# Minibinder variants against a Rhodospirillales RNA pyrophosphohydrolase

The site on this RNA pyrophosphohydrolase from Rhodospirillales posed a problem of mixed chemistry. Built largely from loops, it set hydrophobic side chains beside acids, bases and exposed backbone. Covering nonpolar surface is generally favorable, but burying a polar group costs it the hydrogen bonds it had with water, so a binder has to weigh one against the other.

All structures and outcomes here were computed predictions, and none was measured in a laboratory.

Target sequence: MTLRETLAYRPNVGIVLFNGKGEIFMARRADLPGDIWQFPQGGIDEGEEPEQAVWREMKEEIGTNNAAMIGKRDGWFLYDLPDHLIGKALHGKYRGQKQQWFLFRFTGHDSDIKLDTFEEIEFTTWRWVPPEDILSGAYNLGFKKEVYERLLPDILAIYQAAPKA

The starting design, a helical minibinder of 85 residues: MKTESEYIVEAIIMGLDELGKLPEGMTLNDSEEFIKKAVPYLDEIEKVVDENLETIKEESEEDYEGMKKARGNIREAVKKVLNRL

Folding the sequences together gives this model.
Amino acid sequence: MTLRETLAYRPNVGIVLFNGKGEIFMARRADLPGDIWQFPQGGIDEGEEPEQAVWREMKEEIGTNNAAMIGKRDGWFLYDLPDHLIGKALHGKYRGQKQQWFLFRFTGHDSDIKLDTFEEIEFTTWRWVPPEDILSGAYNLGFKKEVYERLLPDILAIYQAAPKA
Amino acid sequence: MKTESEYIVEAIIMGLDELGKLPEGMTLNDSEEFIKKAVPYLDEIEKVVDENLETIKEESEEDYEGMKKARGNIREAVKKVLNRL
């Protein structure tokens, strides 16, 4: 039995936040050069339900909860660490992450968005991005390129089916 | 002026290049890949940076100070990135 086979997935939540034009919030990582853009995400704390975690992560990473939940992708979205990072990444405790992805409509003002309200700054800047531009090659998605290629079709289908505001 | 994260990735690139492990066709836009590639070679990367600090100082005091600070923080910076994959 390999070390990978003994490890669980780390529970995590992700946020897809839409504005009134149907554009999606993306932010540039603070910890890496190269203009790497991602959706907000974070771990689910012990004793925390995924829905509780996603509201906490939104407040921590974006600075506001002025949003309405409009849907959730069913099930856990899994991705694995590369073999050479097993025992090193994710505090050495996990074989990868399992994520629940939540969709929101932003109900606030752009000035409500604050990337620097919590001790650990995750992002240096943010943008509203047309969905068609996310996978076009216009944005460097880093490690998450393959994740978002699998995720976005499901997200956009849920968004298009959701009740209009 | 370069940021601390830029100096960290440049230190990693310098080390990987000396070791013959630098992937071809990559740039600072591939910073996450350089960090992931560096994991098995951190001891050697640190040694390479240490061996080059005086040459860097002769060319640029600013780059020397940036690289010296990056050298002291490589392991922590790598750990942070690896915990946010």

Each design was made from the best one so far, called the reference, and compared with it. The starting design was the first reference.

Design 1. With V to Y at position 9, the predicted interaction with the target was weakened. In the reference, this valine in binder helix 1 rested against target P33. The tyrosine variant could not be placed reliably, so there were no new contacts to examine. One possibility is that the aromatic ring was too large for a space that suited valine. The edit was dropped.

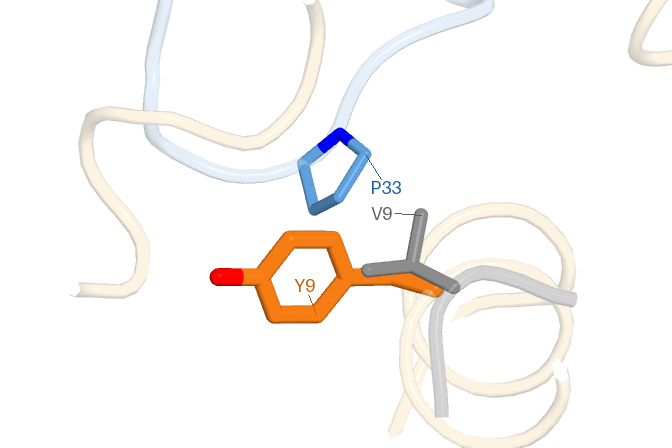
V to Y at binder position 9 beside target P33, with the old side chain gray, the new one orange and the target blue. Each close-up shows one of several predicted models, with close polar atoms joined by dashes; a bond that most other predictions lack is treated as absent in the text.

Design 2. According to the prediction, the variant with V to H at position 81 and R to Y at position 84 bound far worse than the reference. In binder helix 4, V81 had lain against target D31 and L32, while R84 had formed salt bridges with target D31, E120 and E122. The variant's binding geometry was uncertain. Taking a positive charge away from that acidic cluster was a plausible cause, although the more polar histidine may also have contributed. Neither edit was kept.

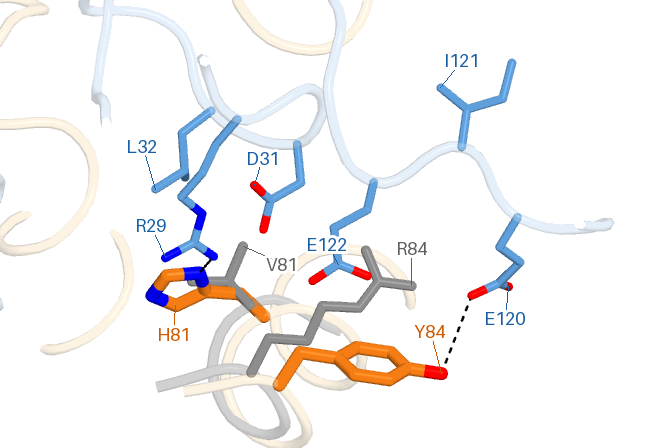
V to H at binder position 81 and R to Y at position 84, with target R29, D31, L32, E120 and E122.

Design 3. With K to I at position 36, affinity was expected to increase greatly. In binder helix 2, both residues touched target L85 and made a backbone hydrogen bond to target H84, but isoleucine also reached target F143. A branched hydrocarbon probably suited these two hydrophobic neighbors better than a flexible, charged lysine. Elsewhere, the binder's own L85 gained contact with target L81, and binder V81 lost contact with target D31. This design became the reference.

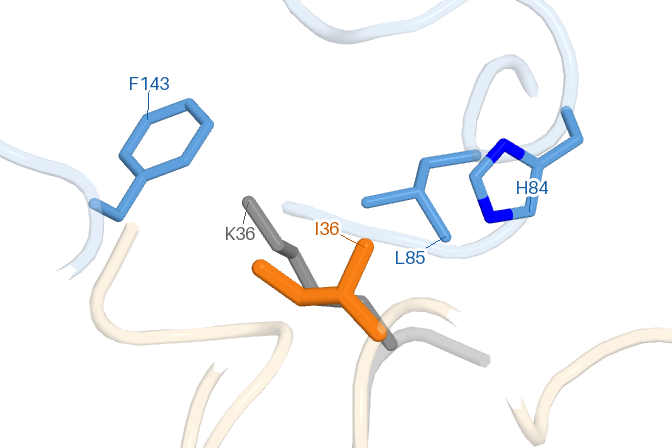
K to I at binder position 36, with target H84, L85 and F143.

Design 4. In the variant with S to P at position 5 and A to Y at position 77, the predicted interaction was roughly preserved. In helix 1, proline settled against target P33, which serine had only grazed. In helix 4, tyrosine reached the backbone of target D31 with a hydrogen bond, where alanine had made no lasting contact. Binder R84 also no longer sat near the like charge of target R29. These changes looked favorable but brought no clear gain, and the reference stayed.

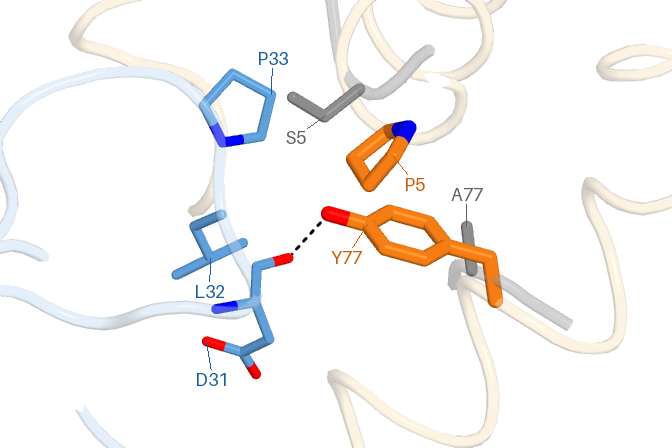
S to P at binder position 5 and A to Y at position 77, with target D31, L32 and P33.

Design 5. The variant with L to N at position 82 was predicted to bind worse than the reference. Asparagine kept this helix 4 position's contact with target A89 and its backbone hydrogen bond with target L90, but lost leucine's contact with target L85. Because this was a single edit and the backbone pairing survived, the loss probably came from putting a polar amide where hydrophobic packing had been. Leucine was retained.

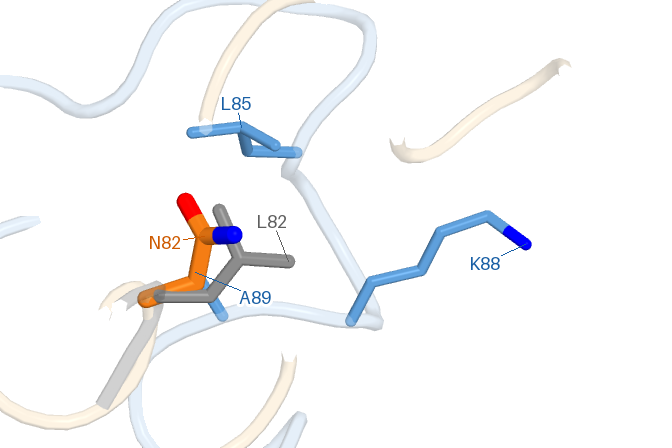
L to N at binder position 82, with target L85, K88 and A89.

Design 6. With N to K at position 29 and E to K at position 32, affinity was expected to decrease sharply. Binder E32, in helix 2, had formed a salt bridge with target R29 and a hydrogen bond to the backbone of target F143. Lysine still touched target L32 and F143, but lost both polar links and set a positive charge beside the arginine. Binder loop position 29 kept its backbone bond to target N140 but left target G34. Farther away, binder N83 lost a hydrogen bond to target H91, and binder L85 lost target L81. Repulsion was a likely cause, though the edits were not separated. Both were dropped.

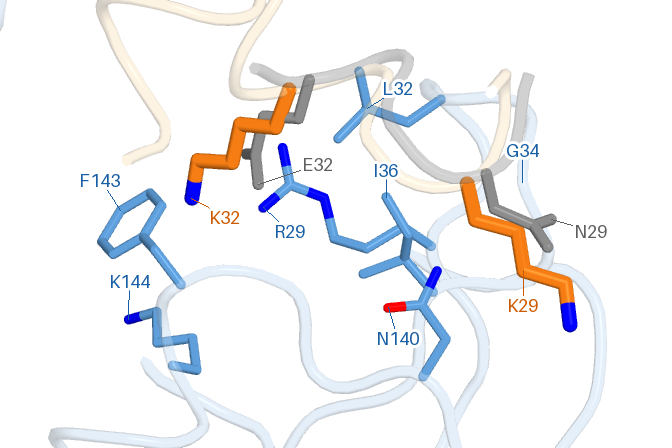
N to K at binder position 29 and E to K at position 32, with target R29, L32, G34, N140 and F143.

Design 7. In the variant with I to M at position 36 and V to K at position 81, the modelled interaction was weakened. Methionine kept isoleucine's partners, while lysine stayed against target L32 and added a hydrogen bond to the backbone of target D31. Binder S5 and R84 also gained contacts with that aspartate, whereas binder L85 lost target L81. The contacts did not readily explain the result, although long, flexible side chains can cost more to hold still than branched ones. The reference was unchanged.

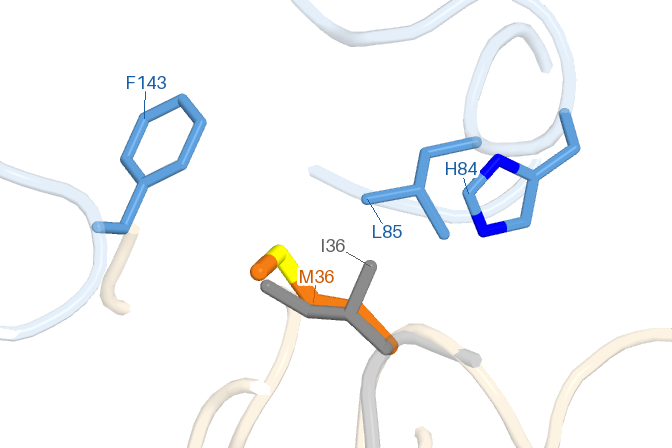
I to M at binder position 36, with target H84, L85 and F143.

Design 8. According to the prediction, the variant with F to L at position 34 and A to Y at position 77 bound better than the reference. Unlike alanine, tyrosine lay against target D31 and hydrogen-bonded to its backbone. Binder L28 also came into contact with target P33. Position 34, in helix 2, had no consistent target contact before or after. Since the same tyrosine had brought no net gain in design 4, leucine may have helped indirectly through the binder's internal packing. Both edits entered the reference.

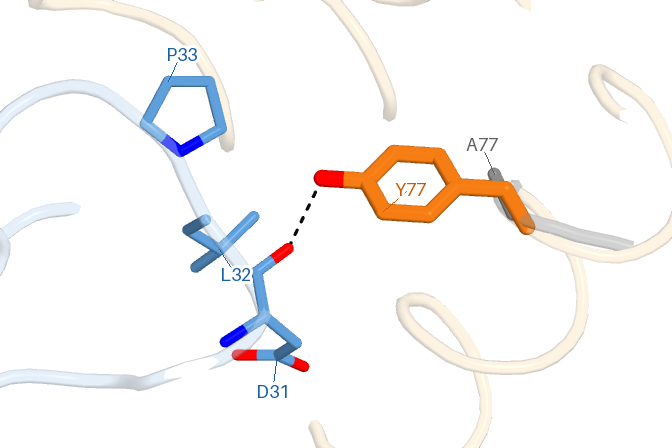
A to Y at binder position 77, with target D31, L32 and P33.

Design 9. With E to H at position 32, affinity was expected to stay about the same. Histidine gave up the salt bridge to target R29, but kept the packing against target L32 and F143 and the hydrogen bond to the latter's backbone. It also touched target G142, while binder L85 lost target L81. The salt bridge therefore seemed dispensable when a largely neutral side chain preserved the position's other interactions. Glutamate stayed in the reference.

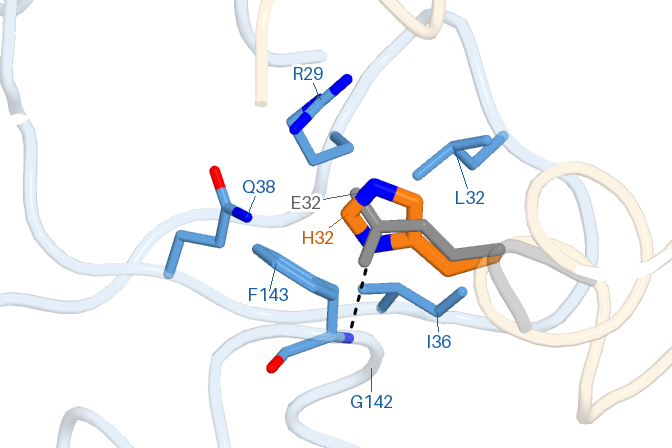
E to H at binder position 32, with target R29, L32, G142 and F143.

Design 10. In the variant with V to A at position 39 and L to F at position 85, the computed interaction was weakened. Binder V39, in helix 2, had leaned on target L85 and K88, whereas alanine hardly reached the surface. At the binder's C terminus, phenylalanine kept contact with target L81 and F143 and added target L85 and L90, but a backbone hydrogen bond moved from target Y79 to Q41. Lost valine packing or a displaced terminus could have outweighed the added contacts. Neither edit was kept.

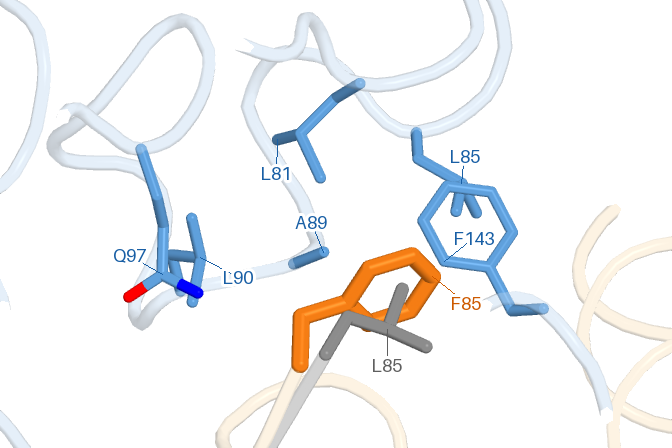
L to F at binder position 85, with target L81, L85, L90, Q97 and F143.

Design 11. The variant with S to M at position 31 and Y to K at position 77 was predicted to bind far worse than the reference. In helix 2, methionine touched target L32 as well as P33, but could not replace serine's hydrogen bond to that proline's backbone. Binder E6, V9 and L28 all lost the proline too, suggesting that extra bulk had disturbed the fit around it. Lysine kept the hydrogen bond to target D31 without tyrosine's packing and may have shared the blame. New contacts by binder E32 and R84 did not compensate, and both edits were dropped.

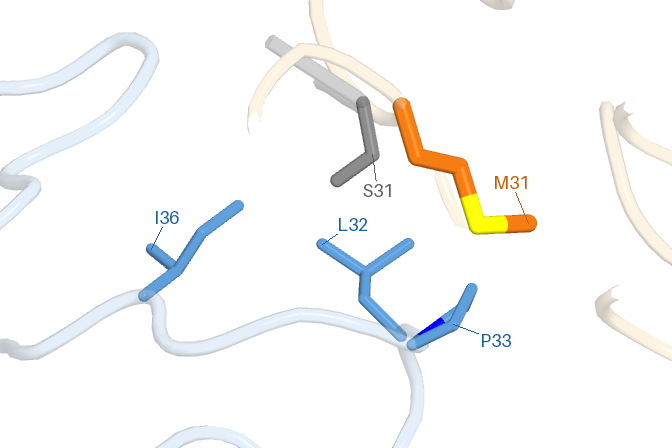
S to M at binder position 31, with target L32, P33 and I36.

Design 12. With E to L at position 33 and V to I at position 81, affinity was expected to increase. Isoleucine kept valine's contact with target L32 and extended to target D31. In helix 2, leucine brushed target G142 and F143, where glutamate had made no lasting contact. A little more hydrocarbon at either position may have improved the fit, but their contributions could not be separated. This design became the reference.

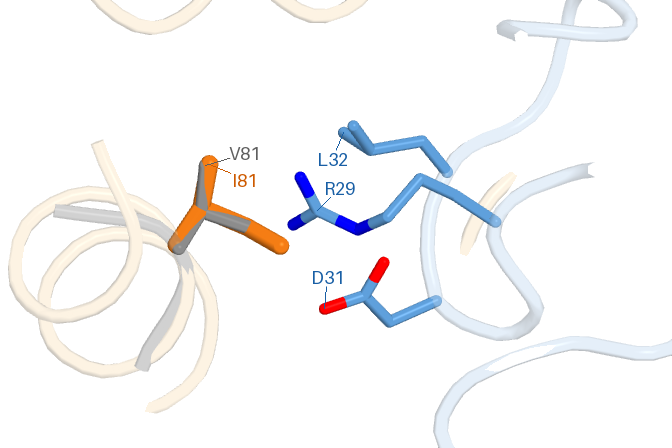
V to I at binder position 81, with target R29, D31 and L32.

Design 13. In the variant with T to S at position 3 and S to K at position 5, the predicted interaction was essentially preserved. Position 3, in the binder's opening loop, had no regular target partner with either residue. At position 5, lysine replaced a glancing contact with packing against target L32 and P33 and a hydrogen bond to the backbone of target A30. Perhaps these gains only repaid the cost of ordering a lysine. Neither edit was carried forward.

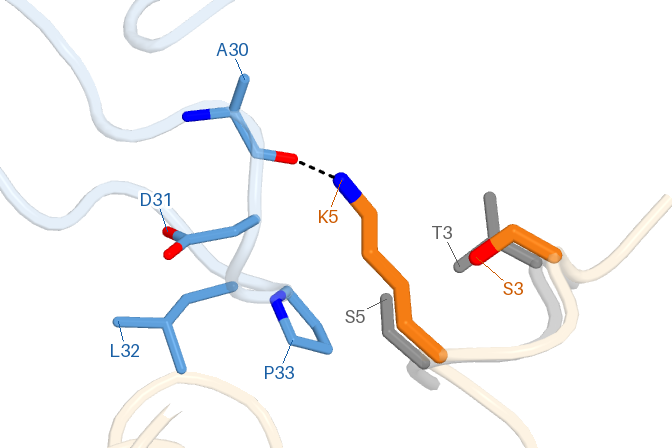
T to S at binder position 3 and S to K at position 5, with target A30, D31, L32 and P33.

Design 14. According to the prediction, the variant with N to S at position 29 and E to K at position 32 bound far worse than the reference. Lysine again lost glutamate's salt bridge and hydrogen bond, and now lay near both target R29 and K144. Binder position 29 lost target G34, binder E6 lost target P33, and binder L85 traded target Y79 and L81 for a backbone bond to target K144. The resemblance to design 6 supported repulsion as a cause, although both designs also removed binder N29. The edits were dropped.

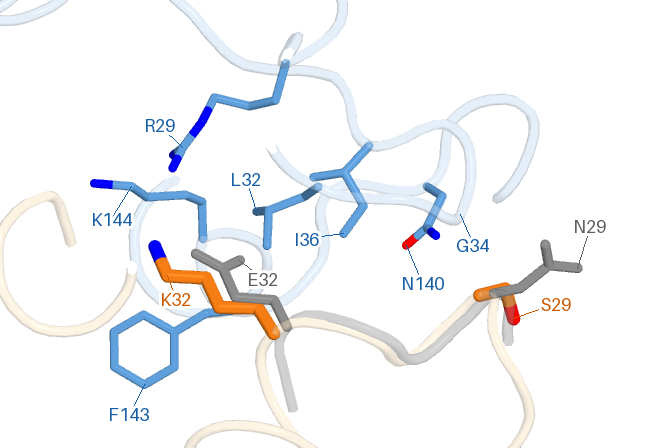
N to S at binder position 29 and E to K at position 32, with target R29, G34, N140, F143 and K144.

Design 15. With S to P at position 5 and K to E at position 37, affinity was expected to stay roughly where it was. Proline again rested on target P33, which serine had scarcely reached. Position 37, in helix 2, only skimmed target H84 with either charge, so it probably lay too near the rim to matter much. The reference was retained.

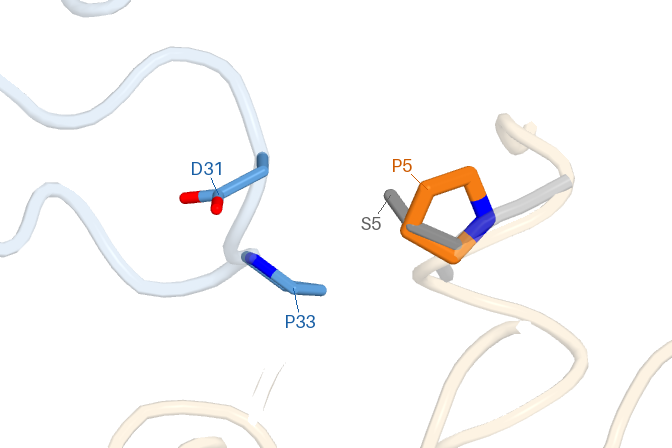
S to P at binder position 5, with target D31 and P33.

Design 12 ranked best overall, with a confidently modelled interface and far better predicted binding than the start. It carried E to L at position 33, F to L at position 34, K to I at position 36, A to Y at position 77 and V to I at position 81.

Its sequence: MKTESEYIVEAIIMGLDELGKLPEGMTLNDSELLIIKAVPYLDEIEKVVDENLETIKEESEEDYEGMKKARGNIREYVKKILNRL

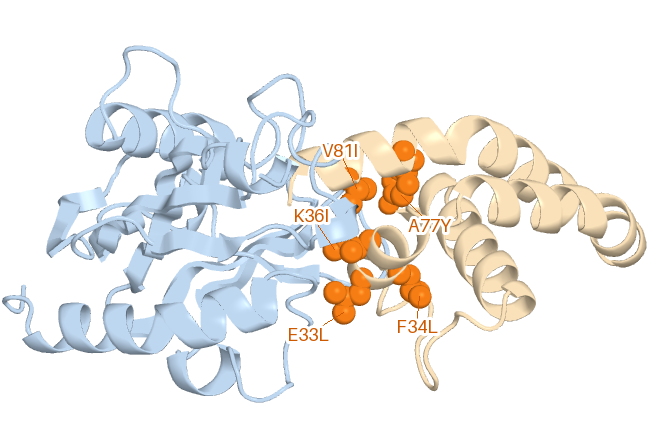
The whole final complex, with the target pale blue, the binder pale orange and the side chains that differ from the start as orange spheres.

Taken together, the predictions favored an interface carried mainly by binder helices 2 and 4, with branched hydrophobic side chains over the target's nonpolar patches. Single edits gave the clearest support to isoleucine at binder position 36, against target L85 and F143, and leucine at position 82, against target L85 and A89. Paired edits also pointed to binder V39, I81 and L85, and to Y77 together with L34. Around target P33, the favored binder residues were compact: valine at position 9 and, less certainly, a hydrogen-bonding serine at position 31.

For charge, the predictions favored keeping binder R84 toward target D31 and E120, and either glutamate or histidine at position 32 beside target R29. They argued against lysine at position 32, bulk at positions 9 and 31, and polar replacements at positions 36 and 82, and probably 81. Edits at binder positions 3, 5 and 37 made little predicted difference in the combinations tried, even when they added contacts.